# Nanobody substitutions against a Paracoccus TfoX/Sxy family protein

The target was a TfoX/Sxy family protein from Paracoccus.

Target sequence: MPIEASFASFVSDQLDGTLTFTTKQMFGCVGLICDAGMFGLTAPSQSLYFRADDGNRQAFLDQHCEQFAYQTSRNGQRIATALNYFMIPATDLEDRELIARWAGLGLESARRSLRKPAQKARPAKTDPVASLWGL

Starting nanobody, numbered sequentially along the chain: EVQLVESGGGLVQPGGSLRLSCVGSGRLSDYDAYGWYRQAPGQEPEFLARILYTGTTYYADSVKGRFTISRDLAKSTVYLQMDYLKPEDTAVYYCNARDLMTDAEAWGQGTQVTVSS

Backbone model:
């Protein structure tokens, strides 16, 4: 059983009764999907990320949350792409109220984005977060 | 790598209707939402409508009830039906594709809509 699928079930259990969402399997990750699109994701090593924008990014930065980034190859060149998702502290994973609070920030960010052009995350070249994609 | 081509714009009288089409080609699987924006000269771009891969639709208040977004997945085409057009709807209309995970976007070149007698 993939570790990501088991962890996504754990996250679903932690949010049960708080919000409704579906999951989408991705390259080694599981996307958490609400009616406004993706609001969070799980990644290898039981990491949980939630969506950020200008309205909530500081909450993640204040807790030193690392930004999610991944690498792809095209024509032999590796390209790192940062996403607007930040990893919540591992110590919060067992606290249903804290997870729900983080998830709420992600949901509000996803809903804000529907009515305006996307806020682009620039590819991270010098950010140590890019190394977290080493799968 | 993805291309979006709008069509269906033109000159129409006030109260008239137009249907815009946006045909996509290339790596469309990288995108899971389509939308329409417009921009009149000297103004900021205005969001009009979006349709998600789930079929869920969203509309700006300024066009709700008059504009309808729809899609034909087999033809890789998104439509904007515009009814009861007014002179203030005159603008260049742009089709937009968005990857809801990454917020990557693709834009068409636009099609002109002019509402005038």
């Amino acid at each position: 059983m993939p570790i990501e699928a088991s962890f996504a079930s754990f996250v679903s259990d932690q949010l049960d009764g708080t919000l409704t969402f579906t999951t989408k399997q991705m390259f080694g990750c599981v996307g958490l999907i609400c009616d406004a699109g993706m609001f969070g994701l799980t990644a290898p090593s039981q990491s949980l990320y939630f969506r950020a924008d200008d309205g909530n990014r500081q909450a993640f930065l204040d807790q030193h949350c690392e930004q999610f980034a991944y690498q792809t190859s095209r024509n032999g060149q590796r390209i790192a792409t940062a996403l607007n998702y930040f990893m919540i502290p591992a110590t919060d994973l067992e606290d249903r109220e804290l997870i729900a609070r983080w998830a709420g920030l992600g949901l509000e960010s996803a809903r804000r984005s529907l009515r305006k052009p996307a806020q682009k995350a620039r590819p991270a070249k010098t950010d140590p977060v890019a190394s977290l994609w080493g799968l | 790598e993805v291309q979006l081509v709008e069509s269906g714009g033109g000159l129409v009288q006030p109260g008239g209707s137009l249907r815009l089409s946006c045909v996509g080609s290339g790596r469309l699987s990288d995108y899971d939402a389509y939308g329409w924006y417009r921009q009149a000269p000297g103004q900021e771009p205005e969001f009009l409508a979006r349709i998600l891969y789930t079929g869920t639709t969203y509309y700006a208040d300024s066009v709700k009830g008059r504009f309808t977004i729809s899609r034909d997945l087999a033809k890789s085409t998104v439509y904007l039906q515009m009814d009861y057009l007014k002179p203030e709807d005159t603008a260049v209309y742009y089709c937009n594709a968005r990857d809801l995970m990454t917020d990557a976007e693709a834009w068409g070149q636009g099609t002109q809509v002019t509402v005038s007698s």

All structures and binding changes here were computed, not measured, and come from a model's assessment of each variant's interface.

## L100H/T102I

The first candidate changed two binder residues in CDR3. Their original partners were unknown, because the starting nanobody could not be placed reliably on the target. The pair was predicted to diminish binding and was dropped. Placement remained uncertain, so no contact could explain the result.

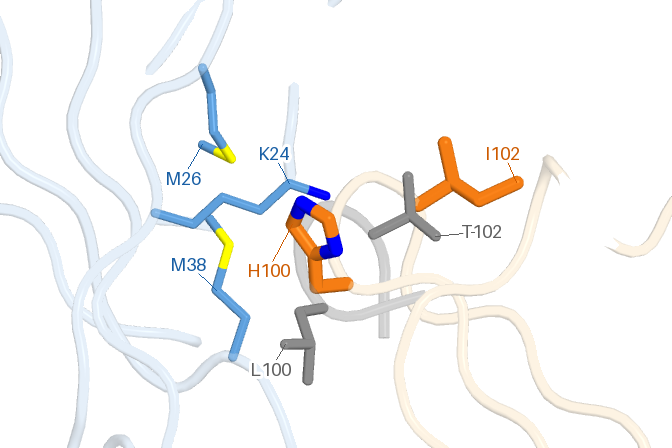
L100H/T102I near target K24, M26 and M38, with the old binder overlaid on the new pose (old side chains gray, new ones orange, target residues blue). In every panel, a dashed line is a polar contact in that particular model; the text goes by what most predictions agree on, which may be fewer bonds.

## R50L/R98K

R50 in CDR2 and R98 in CDR3 likewise had no assignable partners. With these substitutions the modelled interface deteriorated, and the starting design stayed the current lead. Again, no dependable binding mode emerged to suggest why.

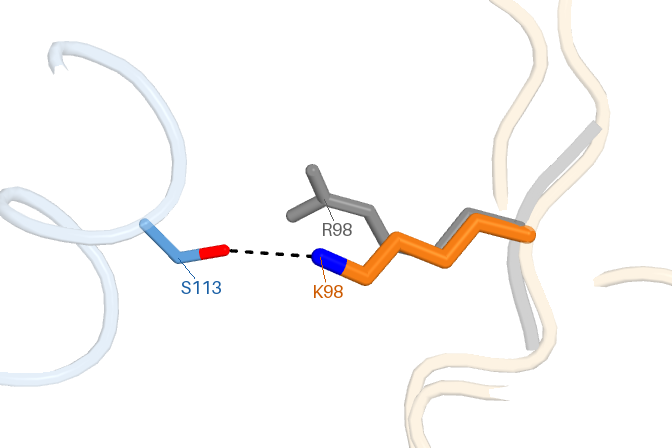
R98K near target S113, with the old binder overlaid on the new pose.

## Y53W

This substitution enlarged a CDR2 aromatic whose contacts were undefined. It was predicted to boost binding and became the current lead. The nanobody now had a credible position, with W53 against target strand residues K24 and I33. The broader indole ring probably covered the isoleucine and the lysine's hydrocarbon stem better than tyrosine could.

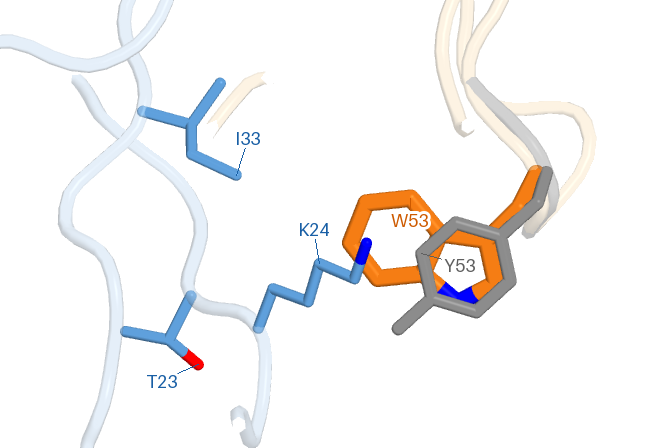
Y53W beside target T23, K24 and I33, with the old binder overlaid on the new pose.

## Y58R

Binder Y58, in CDR2, rested against target C34 and D35. Arginine left predicted binding essentially unchanged and was not adopted. In a shifted pose, R58 formed a salt bridge with target D35 and touched L114, which binder Y37 and R50 also engaged. However, R58 sat near the positive target R111, and binder D32 lost its packing on K24. These effects may have cancelled.

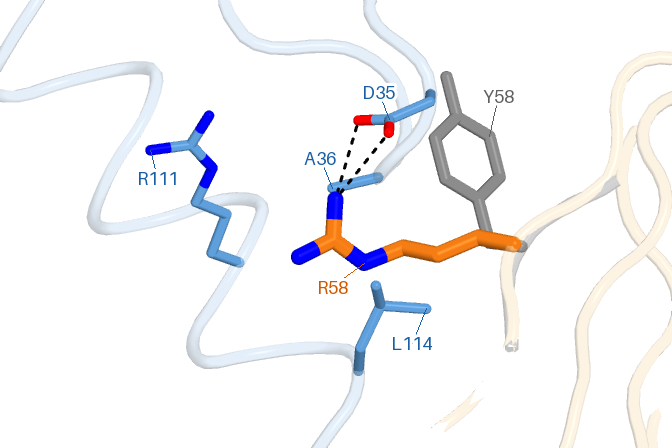
Y58R among target D35, A36, R111 and L114, with the old binder overlaid on the new pose.

## Y31D/T54R/T56K

This candidate put charges on Y31 in CDR1 and on T54 and T56 in CDR2, none of which had a consistent target contact. The result was a predicted loss, so Y53W remained the current lead. D31 paired with target K24, R54 only grazed T22, and K56 found no partner. The pose moved, and binder R98 gained hydrogen bonds to target S113, but binder D32 lost its salt bridge and packing with K24. That exchange may have been unfavorable, though no single substitution could be blamed.

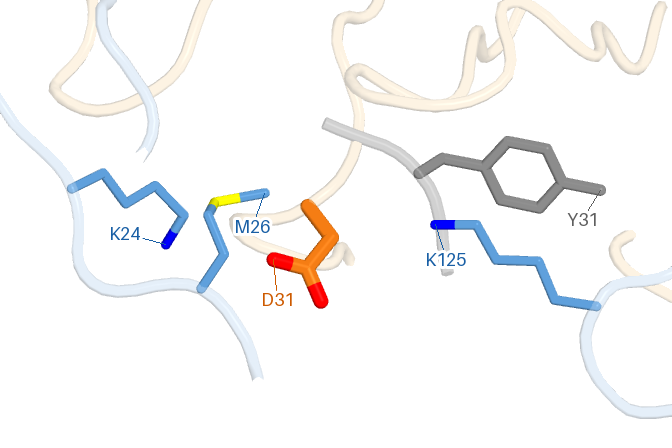
Y31D near target K24, M26 and K125, with the old binder overlaid on the new pose.

## D30Q/Y34L/T56K

Binder D30 and Y34 in CDR1, like T56, made no lasting contact with the target. The modelled interface deteriorated, and the candidate was set aside. It could no longer be placed with confidence. Lost contacts at these positions could not account for that, though a change in how the loops were supported might.

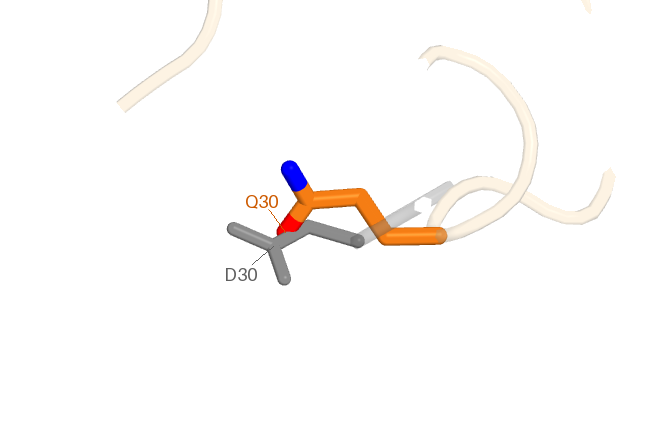
D30Q, with no target residue close enough to draw.

## Y58R/R98E/M101W

Binder Y58 lay against target C34 and D35. In CDR3, R98 brushed A36, S113 and A118, while M101 sat on M26, M38, F68 and L83. Together the substitutions gave a predicted gain, and all were carried forward.

W101 kept the methionine's partners and also reached target F27, C29, L41 and Y70, apparently filling a hydrophobic pocket more completely. E98 formed a salt bridge with target K116, and R58 formed one with D35. As the pose adjusted, binder Y37 and R50 engaged L114, while binder E105 left A118. Since Y58R alone had been neutral, the CDR3 changes probably mattered, but their shares could not be separated.

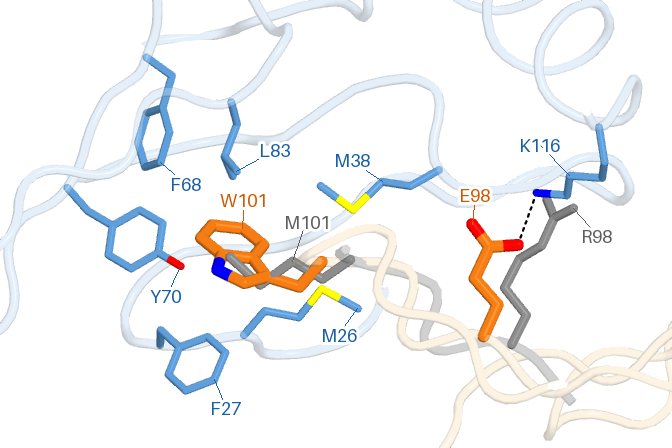
M101W and R98E with target M26, F27, M38, F68, Y70, L83 and K116.

## R58S

In the current lead, R58 touched target D35 and A36 and paired with the D35 carboxylate, despite nearby R111. Serine was predicted to diminish binding, so arginine stayed. S58 hydrogen-bonded to the D35 backbone, but the salt bridge disappeared, as did binder R50's contact with target L114. Tyrosine and arginine had performed similarly earlier, so side-chain reach may have mattered as much as charge.

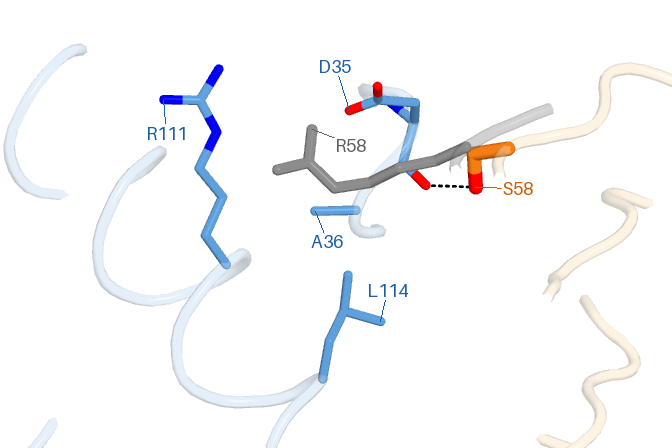
R58S near target D35, A36, R111 and L114.

## D103T/E105M

Both CDR3 acids made salt bridges, D103 with target R51 and E105 with K116 and K120. Replacing them made little difference to the modelled interface, and the current lead was retained. In a shifted pose, T103 scarcely reached R51, while M105 settled against target P117. The charge pairs may have contributed little, or the new packing may have compensated.

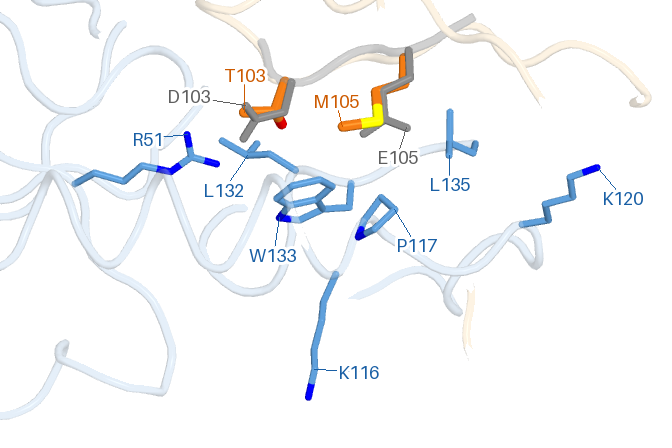
D103T/E105M with target R51, K116, P117, K120, L132, W133 and L135.

## R50A/L52S

Binder R50 hydrogen-bonded to the target A36 backbone and lay against L114, close to the like charge of K116. Its CDR2 neighbor L52 lightly touched I33, C34 and D35. Shrinking both brought a large predicted loss, and neither was kept. The candidate had no reliable pose. Losing the arginine's hydrogen bond and packing was a plausible cause, but L52 might also have supported the loop.

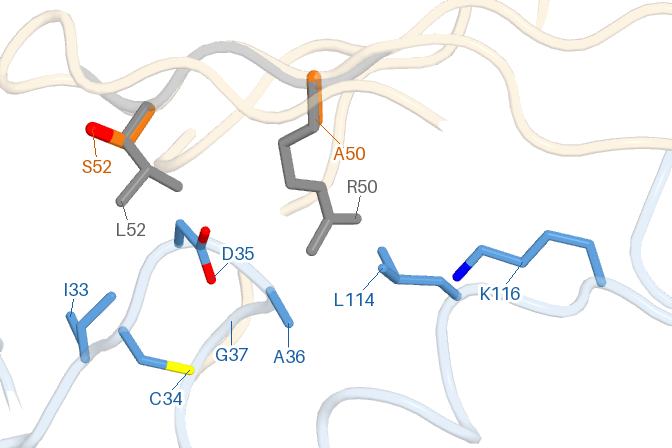
R50A/L52S overlaid on the earlier pose, near target I33, C34, D35, A36, G37, L114 and K116.

## D30Q/E105D

Binder D30 had no steady partner, whereas E105 paired with target K116 and K120. The modelled interface improved, making this candidate the current lead. Q30 still made no regular contact, the shorter D105 kept only the K116 salt bridge, and binder framework residue Y37 gained packing on target L114. These small changes did not clearly explain the gain or show which substitution produced it.

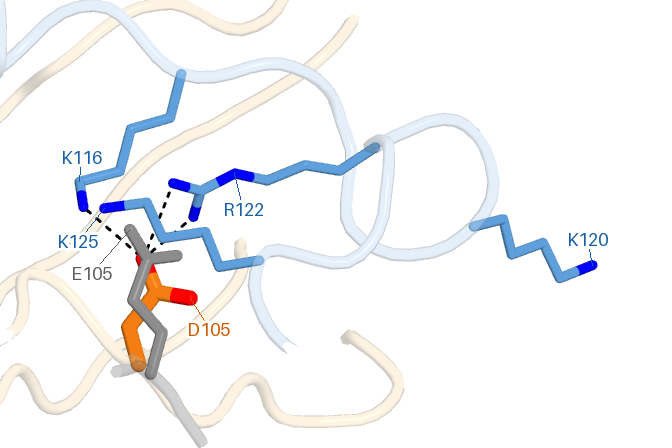
E105D near target K116, K120, R122 and K125.

## W101I

Binder W101 occupied the pocket formed by target M26, F27, C29, M38, L41, F68 and L83. Isoleucine was predicted to diminish binding sharply and was discarded. I101 retained only M26, the pose shifted, and binder R50 lost its packing on A36. Hydrophobicity alone seemed insufficient: the short, branched side chain reached less of the pocket than either methionine or tryptophan had.

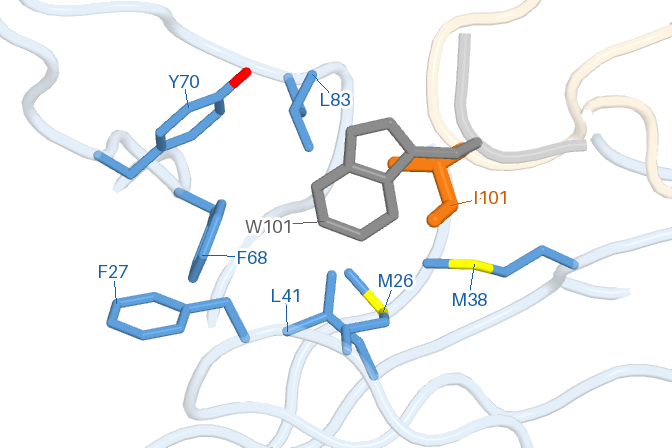
W101I among target M26, F27, M38, L41, F68, Y70 and L83.

## D32Y/A104D

In CDR1, D32 formed a salt bridge with target K24, while A104 in CDR3 had no consistent contact. The modelled interface deteriorated markedly, leaving the current lead in place. No trustworthy pose remained. Tyrosine could not replace the charge pairing with K24, though the added acid at 104 might also have contributed.

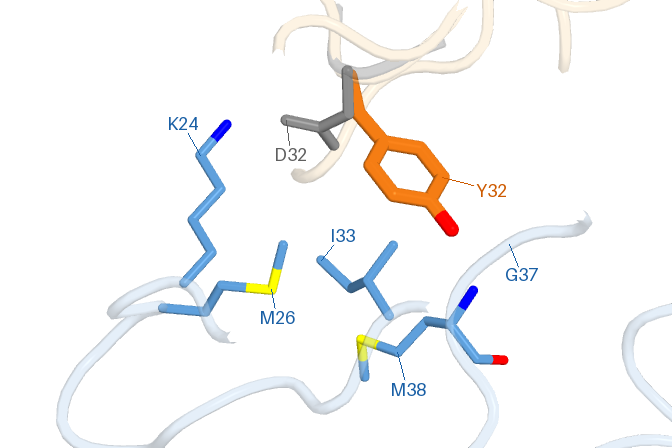
D32Y overlaid on the earlier pose, near target K24, M26, I33, G37 and M38.

## D32Y/T56K

Here D32Y, which removed the acid facing target K24, accompanied a change at binder T56, by now resting on target D35. A large predicted loss followed, and the pair was rejected. Placement again became uncertain. The similar results of both D32Y candidates pointed to the K24 salt bridge, although neither isolated it, and every candidate containing T56K had also fared worse.

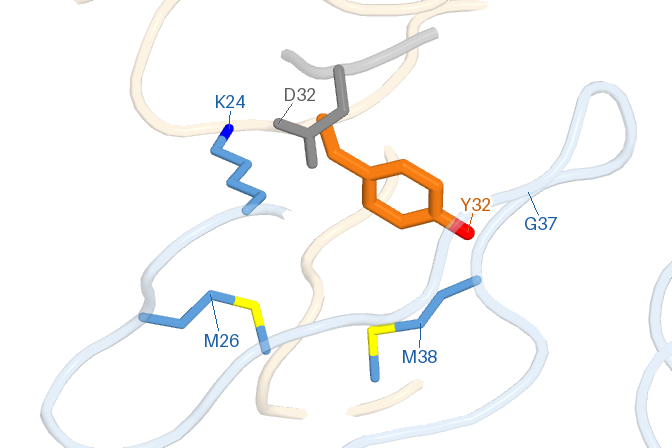
D32Y near target K24, M26, G37 and M38.

## Y31D

Binder Y31, which had no stable target contact, was now changed alone. Aspartate was predicted to diminish binding and was not retained. As before, D31 took over the salt bridge to target K24 from binder D32. The pose shifted, and although binder D105 gained packing on K116, L100 lost its contact with target I33. The new acid apparently competed for the lysine and pulled the binder into a poorer fit.

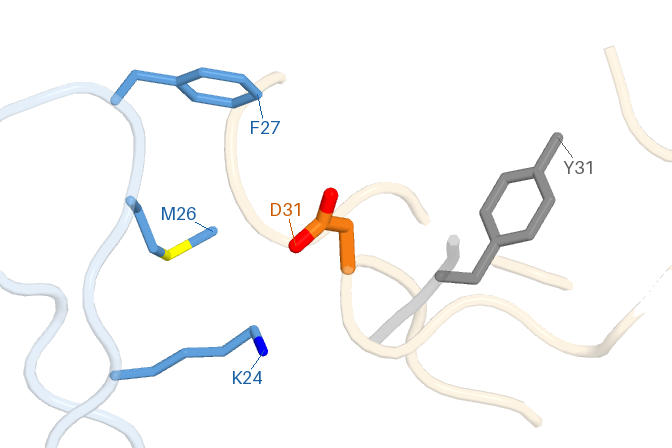
Y31D near target K24, M26 and F27.

## Final design and target preferences

The best design was D30Q/Y53W/Y58R/R98E/M101W/E105D. Its predicted binding was far better than that of the starting nanobody, with moderate confidence in the modelled interface.

Final sequence: EVQLVESGGGLVQPGGSLRLSCVGSGRLSQYDAYGWYRQAPGQEPEFLARILWTGTTRYADSVKGRFTISRDLAKSTVYLQMDYLKPEDTAVYYCNAEDLWTDADAWGQGTQVTVSS

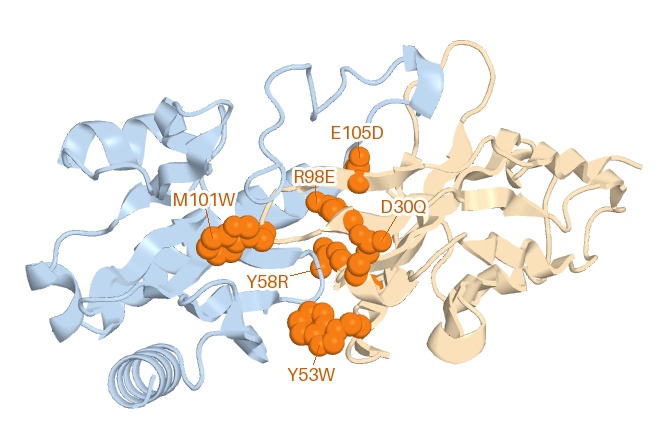
The final complex, with the target pale blue, the binder pale orange and the substituted side chains as orange spheres.

The predictions favored large aromatics at two binder positions: W101 in the hydrophobic pocket around target M26, M38 and F68, and W53 over T22, K24 and I33. Binder L100 added nonpolar contact with I33 and G37.

Around these, the models favored an acid at binder 32 for target K24 and long side chains at 50 and 58, with R50 reaching the A36 backbone and R58 pairing with D35. Binder E98 and D105 met target K116, and D103 met R51, although the acids at 103 and 105 could be replaced together at little predicted cost. Framework residues Y37, P45, F47 and W107 covered the target stretch from L114 to A118.

The predictions argued against isoleucine at binder 101, serine at 58 and a competing acid at 31. On evidence from combined substitutions only, they also disfavored replacing D32, shrinking R50 and L52 together, and placing lysine at 56.